Our target was a rhodanese-like domain-containing protein from Pseudonocardiaceae, with this sequence: MQVKEIDVDGFASARDGFEVLDVRSPEEFASGHVPGAVNVPLPGLGAVAGRFAGQRVFVICQSGGRSATAARTLTAAGADATSVAGGTAGWLESGRRVDTGL

And here is the 80-residue minibinder we started from: SKEEKKRVKKLAKELREMVKELIEFKKKGIYSEEILKSMKEMLEERKKEVKKIDKKNSLELDLLVIQVEMMIEEYEKKLQ

Computed backbone of the complex, before any changes:
């Protein structure tokens, strides 16, 4: 299944007004995450994916692999999901700030 | 309602504290059957309270329950 993808700079410009789902572990999320992101660890995503049906959402992980998987799950549940290429690592490399904690 | 919002806020705080405790146990290497049992019981008690919350207001709580479940499962595997 093809997934929609956006690079970090495009994501930064397009994200306003939409949910950002961080599918990393709670420990990874607490250590630093894109401001405003909500942590939905990948193993638990299926249980809540339907709650995002009909919504535009961005999905982010550490470097892109897990978020592509998550975007497929969300798309199958009816969301307009886009994976952020480069992940939280790319966000940090671009010089953008992160929040910490849960 | 005001009462439900207050209950949601309290439950969310309690669930986040469980996540923080599980992170700390992992960091310090503290693993025991007694802690596992206690964490499972605390989670089940909180899940009963979450079920009382209107589904349209419970998304944050549902996500926190998933986080705690994942971490308890990881904790249990390390005991074995």
């Amino acid at each position: 299944m093809q997934v929609k993808e956006i690079d970090v700079d495009g994501f930064a410009s397009a994200r306003d007004g939409f949910e950002v789902l961080d599918v990393r572990s709670p420990e990874e999320f607490a250590s630093g995450h894109v401001p405003g992101a909500v942590n939905v660890p990948l193993p638990g995503l299926g249980a809540v994916a339907g709650r995002f049906a009909g919504q535009r959402v961005f999905v982010i992980c550490q470097s892109g692999g897990r978020s592509a998987t998550a975007a497929r799950t969300l798309t199958a549940a009816g969301a307009d999901a886009t994976s952020v290429a480069g992940g939280t690592a790319g966000w940090l490399e671009s010089g953008r700030r992160v929040d910490t904690g849960l | 309602s005001k009462e439900e919002k207050k209950r949601v806020k309290k439950l969310a705080k309690e669930l986040r504290e469980m996540v923080k405790e599980l992170i700390e146990f992992k960091k310090k290497g503290i693993y025991s059957e007694e802690i596992l049992k206690s964490m499972k019981e605390m989670l089940e008690e909180r899940k009963k309270e979450v079920k009382k919350i209107d589904k349209k207001n419970s998304l944050e709580l549902d996500l926190l329950v998933i986080q705690v479940e994942m971490m308890i499962e990881e904790y249990e595997k390390k005991l074995q």

The site was largely nonpolar. The target offered Pro26, Pro41, Pro43 and Gly44 beside a hydrophobic patch of Val38, Val40, Val48 and Phe52, along with polar Ser25 and Asn39, charged Glu27 and Arg51, and the terminal Leu102. The binder's first helix faced Glu27 and Leu102, while its third ran from Arg51 across to the prolines. None of these binders was ever made or tested, so every structure and outcome I describe is a prediction. Each mutant was built on, and compared with, the best design so far, which I'll call the baseline.

We began with arginine 16 to lysine, and the predicted affinity roughly equalled the baseline's. The binder's Arg16 had only grazed the target's Leu102, whereas lysine rested against it. Both side chains are long and positive, and the closer contact brought no clear gain, so arginine stayed.

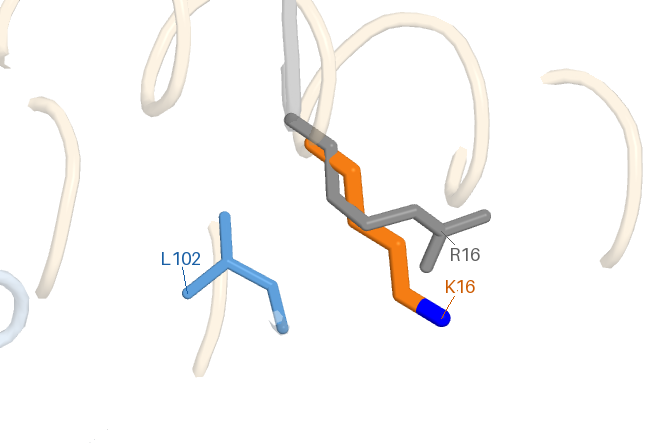
Arginine 16 to lysine beside target Leu102, with the old side chain gray, the new one orange and the target blue. In every panel, a dashed line is a polar contact in that particular model; some don't hold up in repeat predictions, and the text doesn't count them.

Next came isoleucine 66 to valine, which, per the model, greatly boosted affinity. Both residues lay against the target's Gly44, valine with one carbon fewer. Elsewhere, the binder's Lys20 reached Leu102, and its Gln67 traded a hydrogen bond to Asn39 for packing, keeping its bond to that residue's backbone. The smaller residue may have let this particular interface settle better, though the local contact alone did not explain the gain. This became the baseline.

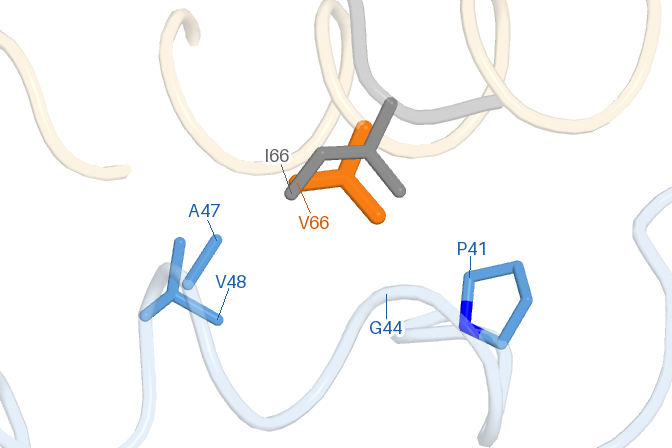
Isoleucine 66 to valine, with target Pro41, Gly44, Ala47 and Val48.

When isoleucine 23 to histidine was assessed, the mutant was predicted to bind far less strongly than the baseline. Isoleucine had nestled against the target's Pro26, Glu27 and Leu102; with histidine, the binder could not be placed reliably. A polar ring was presumably a poor replacement for that branched hydrocarbon.

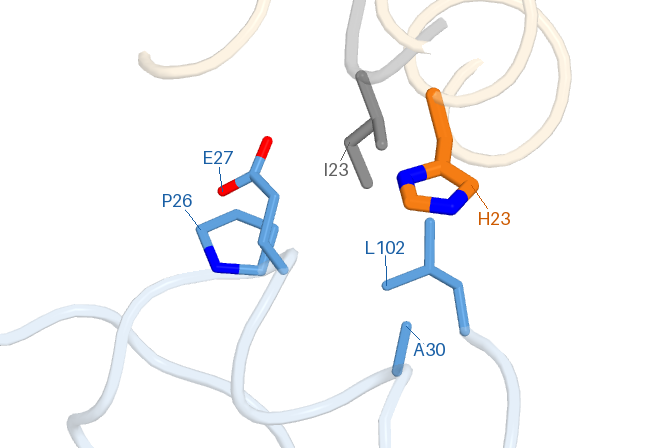
Isoleucine 23 to histidine, with target Pro26, Glu27, Ala30 and Leu102.

With lysine 26 to threonine, leucine 63 to phenylalanine and methionine 71 to arginine together, the modelled complex was much weaker than the baseline's. The original residues had supplied, respectively, a salt bridge to the target's Glu27, packing against its valine patch, and contact with Pro26. No dependable arrangement emerged afterward, so I can't say which substitution did the damage.

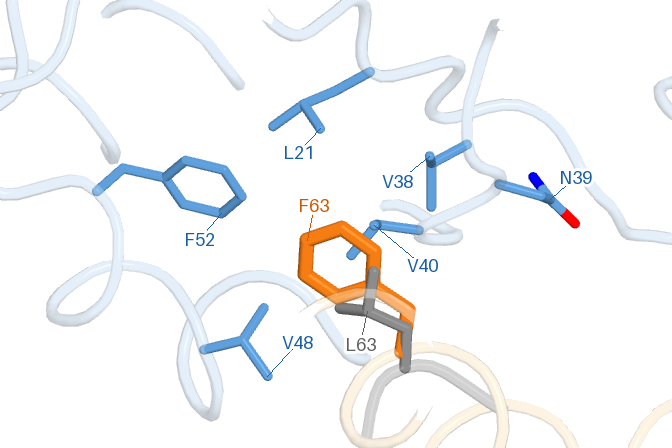
Leucine 63 to phenylalanine, with target Val38, Val40, Val48 and Phe52.

The computed affinity conferred by valine 19 to phenylalanine, valine 66 to isoleucine and glutamine 67 to methionine trailed the baseline's by a wide margin. Phe19 added the target's Pro26 and Ala30 to its contacts, but Ile66 only skimmed the surface, and Met67 lacked the hydrogen bond to Asn39's backbone. The binder's Lys20 and Lys55 lost packing too. Perhaps the added bulk held the helices away.

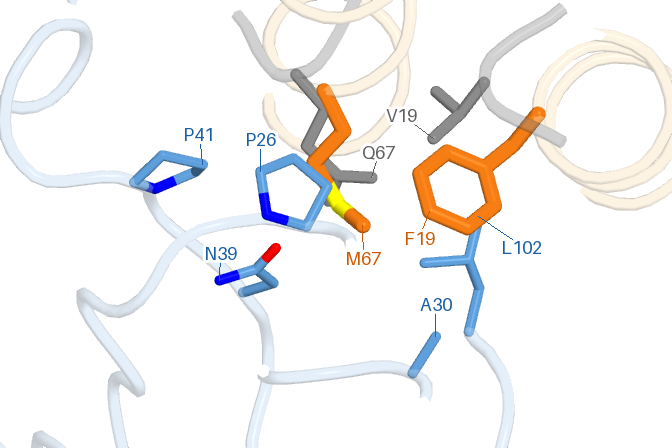
Glutamine 67 to methionine and valine 19 to phenylalanine, with target Pro26, Ala30, Asn39, Pro41 and Leu102.

Then came valine 19 to isoleucine, glutamate 21 to lysine and glutamine 67 to glycine, which the model expected to raise affinity. Ile19 reached the target's Pro26 as well as Leu102, and the binder's Arg16 gained a hydrogen bond to Leu102's backbone. Position 21 made no lasting contact either way. Gly67 gave up glutamine's hydrogen bond and most of its packing, and the binder's Lys55 and Met70 shed some contact. No single substitution could be credited, and all three entered the baseline.

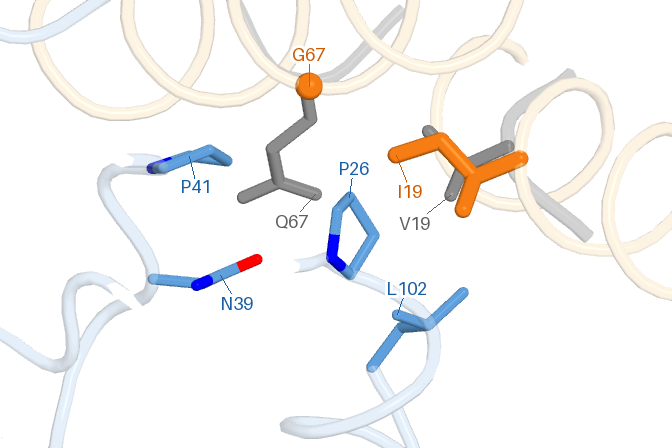
Glutamine 67 to glycine and valine 19 to isoleucine, with target Pro26, Asn39, Pro41 and Leu102.

For arginine 16 to glutamate, isoleucine 19 to methionine and isoleucine 23 to threonine, predicted binding was far weaker than the baseline's. Met19 kept isoleucine's partners, but Glu16 let go of the target's Leu102 and Thr23 of its Glu27. The binder's Lys55 also lost a backbone hydrogen bond with the target's Arg51, and their positive charges drew close. Much of the first helix's grip seemed to have gone.

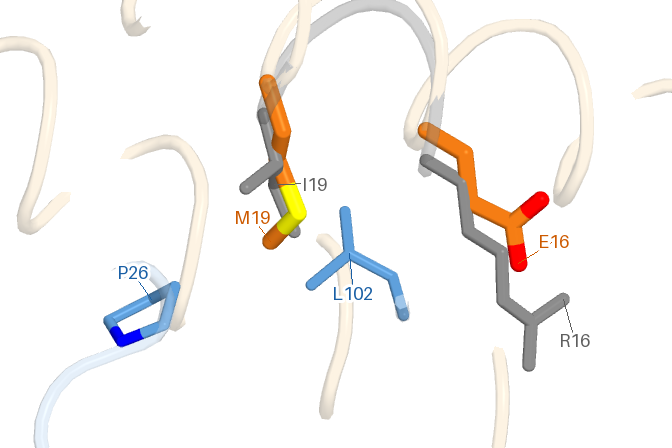
Isoleucine 19 to methionine and arginine 16 to glutamate, with target Pro26 and Leu102.

The complex carrying isoleucine 19 to methionine, leucine 63 to methionine and glycine 67 to phenylalanine was computed to hold far less tightly than the baseline. Phe67 found the target's Asn39, Val40 and Pro41, but Met63 left Val38 and Val40 while picking up Phe52, and Met19 left Leu102. Hydrogen bonds from the binder's Arg16 and Lys55 vanished as well. Filling the space at 67 may have displaced more useful contacts.

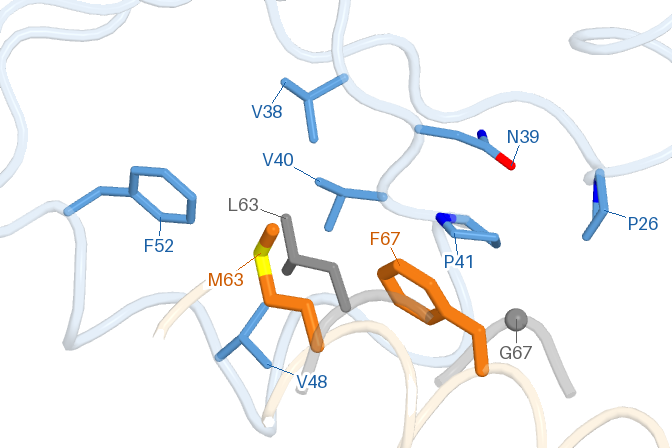
Leucine 63 to methionine and glycine 67 to phenylalanine, with target Val38, Asn39, Val40, Pro41, Val48 and Phe52.

Methionine 70 to tyrosine conferred a predicted affinity far exceeding the baseline's. Methionine had touched the target's Ser25, Pro41 and Pro43; tyrosine kept those and added Pro26, while the binder's Leu63 gained Phe52. Aromatic rings stack well against proline rings, which plausibly explains why this corner suited tyrosine. Tyr70 was carried forward.

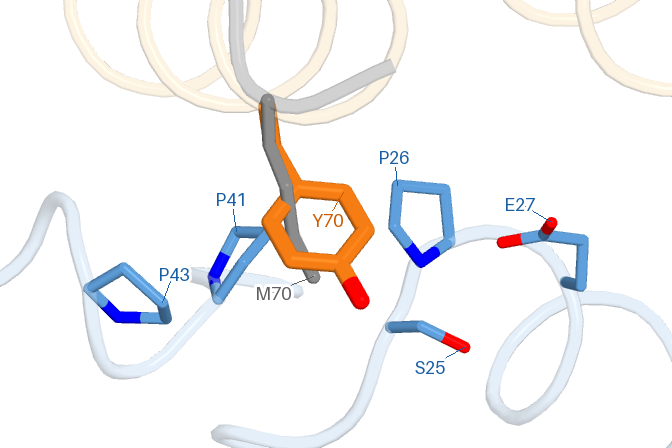
Methionine 70 to tyrosine, with target Ser25, Pro26, Pro41 and Pro43.

Arginine 16 to lysine returned on this new background and, per the model, probably did not alter affinity. Lysine still leaned on the target's Leu102 but lacked the hydrogen bond to its backbone, and the binder's Ile19 slipped off Pro26. Those losses apparently cost little, and the baseline stood.

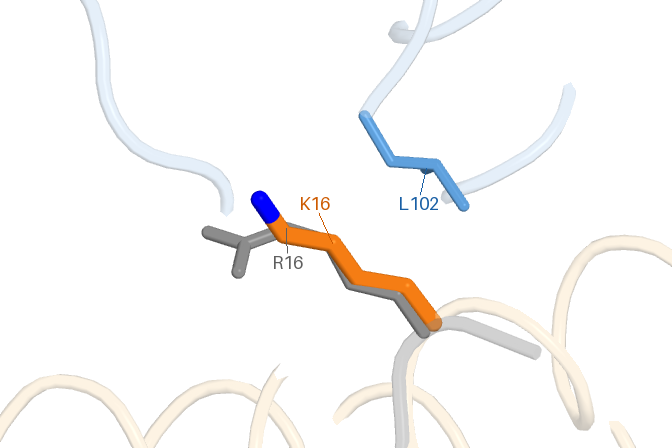
Arginine 16 to lysine, with target Leu102.

Tyrosine 70 to phenylalanine was assessed next, and the mutant was expected to bind about as strongly as the baseline. Phenylalanine covered the same target serine and prolines. Since the substitution removed only the hydroxyl, I infer that the ring supplied the earlier benefit. Tyrosine remained in place.

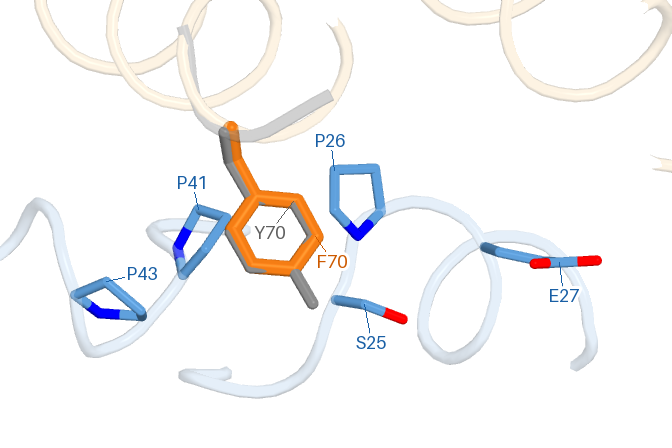
Tyrosine 70 to phenylalanine, with target Ser25, Pro26, Pro41 and Pro43.

With leucine 59 to arginine, valine 66 to isoleucine and tyrosine 70 to serine, the modelled complex was far looser than the baseline's. Arg59 formed a salt bridge with the target's Glu19 but abandoned leucine's packing against Arg51 and Phe52. Ile66 added Val48, while Ser70 retained only Pro41. The new charge pair seemingly could not make up for so much lost nonpolar contact.

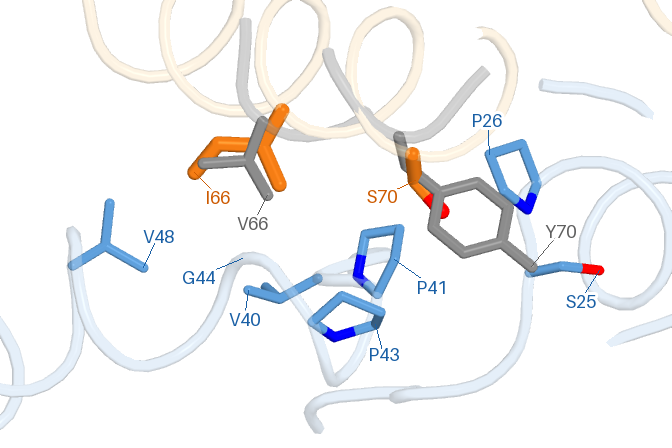
Tyrosine 70 to serine and valine 66 to isoleucine, with target Pro26, Pro41, Pro43, Gly44 and Val48.

Valine 66 to isoleucine alone gave a computed affinity about level with the baseline's. Isoleucine touched the target's Val48 besides Gly44, while the binder's Ile19 lost Pro26 and its Leu63 lost Phe52. Recall how much this same carbon mattered earlier: its effect evidently depended on the surrounding residues. The result also pointed to positions 59 and 70 as the likelier trouble in the previous mutant. Valine stayed.

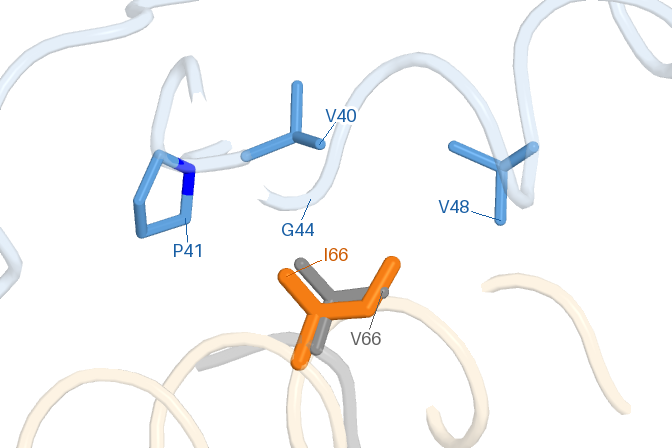
Valine 66 to isoleucine, with target Val40, Pro41, Gly44 and Val48.

Isoleucine 23 to glutamate, according to the model, sharply lowered affinity. Isoleucine had lain against the target's Glu27, whereas glutamate found no stable partner. The binder shifted, bringing its Met42 onto Pro26, Glu27 and Ala30 and pulling its Arg16 off Leu102. Charge repulsion may have contributed, but histidine had also fared badly here, so lost hydrophobic packing seemed the common thread.

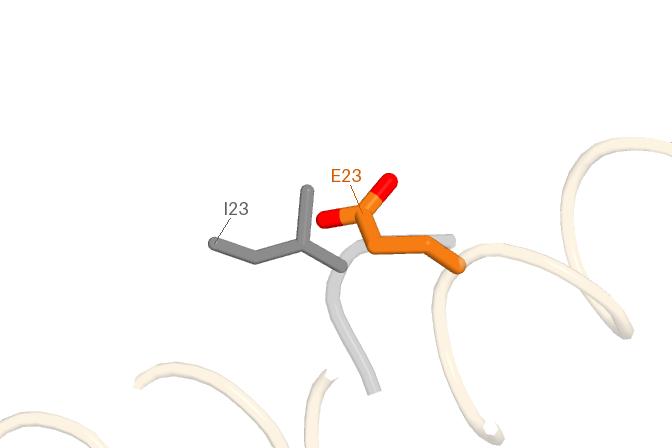
Isoleucine 23 to glutamate, with the old binder laid onto the new pose and no target residue near enough to draw.

For arginine 16 to leucine, isoleucine 23 to lysine and leucine 63 to tryptophan, the prediction was much weaker binding than the baseline's. The old residues had held the target's Leu102, Glu27 and hydrophobic patch, and the mutant yielded no trustworthy placement to compare. Tryptophan may have been too large, although a charge at 23 could have been enough.

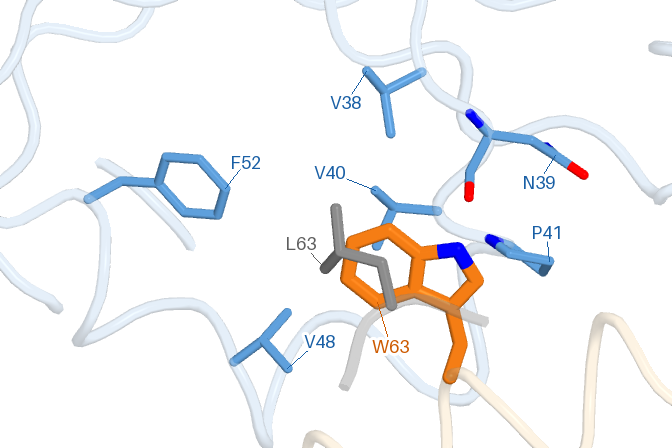
Leucine 63 to tryptophan, with target Val38, Val40, Val48 and Phe52.

The complex with aspartate 62 to glutamate was predicted to be about as tight as the baseline's. Either acid formed the salt bridge with the target's Arg51, although the binder's Lys55 now sat near that like charge. With the pairing preserved, the extra length seemed immaterial, and aspartate was retained.

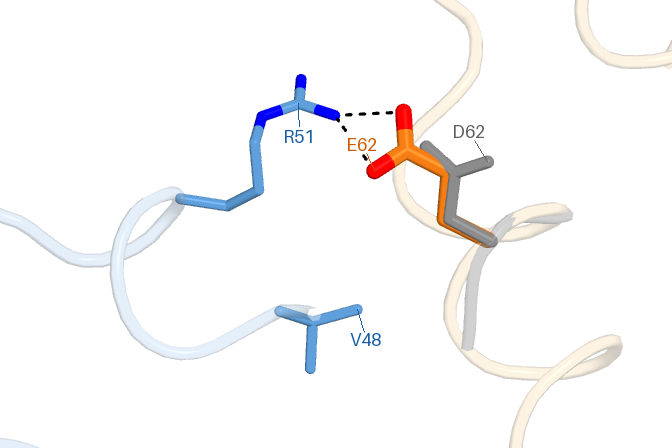
Aspartate 62 to glutamate, with target Val48 and Arg51.

The modelled affinity from arginine 16 to glutamine roughly matched the baseline's. Glutamine merely brushed the target's Leu102, without arginine's charge or its hydrogen bond to the backbone. Taken with the lysine mutants, this suggested that position 16 contributed little. The baseline was unchanged.

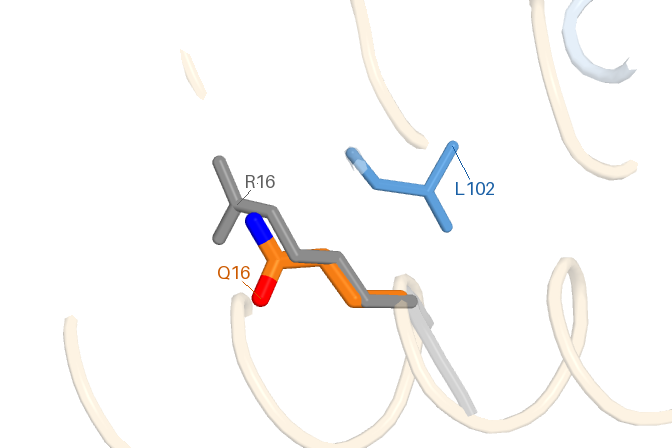
Arginine 16 to glutamine, with target Leu102.

Isoleucine 23 to asparagine, lysine 55 to glutamate and tyrosine 70 to glutamine, per the model, together cut affinity steeply. Asn23 lost the target's Glu27, Glu55 lost Arg51, and Gln70 slid off Ser25 and Pro26 toward Gly44. The binder moved so that its Met42 and Arg46 met Leu102. With several anchors removed at once, the blame could not be apportioned.

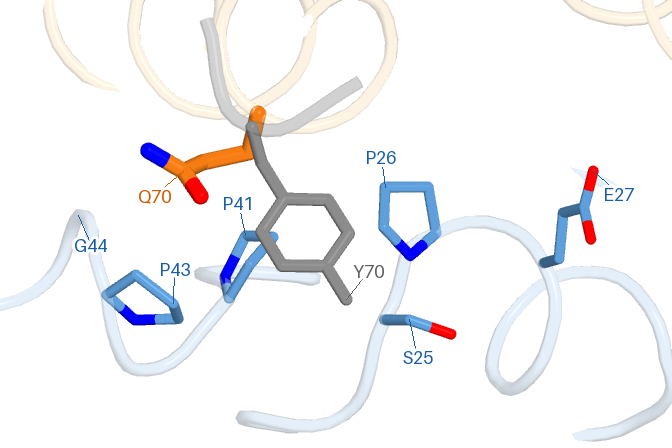
Tyrosine 70 to glutamine, with target Ser25, Pro26, Pro41, Pro43 and Gly44.

When isoleucine 19 to leucine was assessed, computed binding was about as strong as the baseline's. Leucine kept the target's Pro26 and Leu102, and packing against Leu102 was gained by the binder's Ile23 and lost by its Arg16. The two isomers appeared interchangeable, so isoleucine stayed.

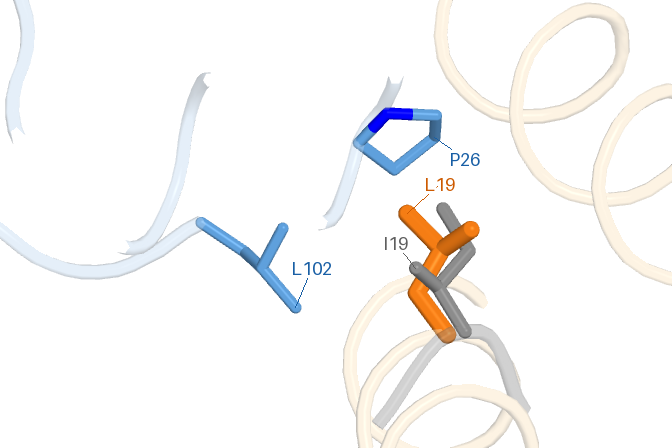
Isoleucine 19 to leucine, with target Pro26 and Leu102.

The best design overall therefore carried valine 19 to isoleucine, glutamate 21 to lysine, isoleucine 66 to valine, glutamine 67 to glycine and methionine 70 to tyrosine. It was predicted to bind far better than the starting design, with a confidently modelled interface.

Here is its sequence: SKEEKKRVKKLAKELREMIKKLIEFKKKGIYSEEILKSMKEMLEERKKEVKKIDKKNSLELDLLVVGVEYMIEEYEKKLQ

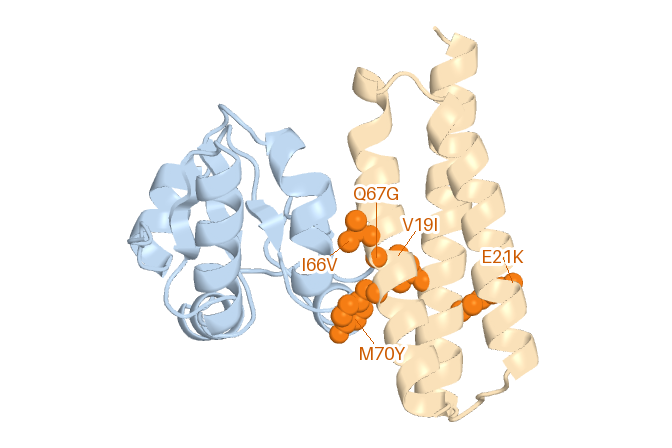
The whole final complex, with the target pale blue, the binder pale orange and side chains that differ from the start as orange spheres.

So what did this target want from a binder? The predictions favored an aromatic ring at binder position 70, either tyrosine or phenylalanine, against the target's prolines. They favored isoleucine at 23 and a medium aliphatic residue, isoleucine or leucine, at 19. Leucines at 59 and 63 covered the hydrophobic patch, although their replacements were only ever tried alongside other substitutions. Small residues suited the middle: valine at 66 was much better than isoleucine in one setting and level with it in another, and glycine at 67 arrived as part of a favorable group.

Around that core, the favored design kept an acid of either length at 62 and Lys55 facing the target's Arg51, with Lys26 paired to the target's Glu27 and Met71 on its Pro26. Position 16 accepted lysine or glutamine as readily as arginine. What the predictions most clearly advised against was a polar or charged residue at 23. More tentatively, since the evidence came from combined substitutions, they also disfavored bulky aromatics at 19, 63 or 67, a charge at 59, and trading the ring at 70 for a polar side chain such as serine or glutamine.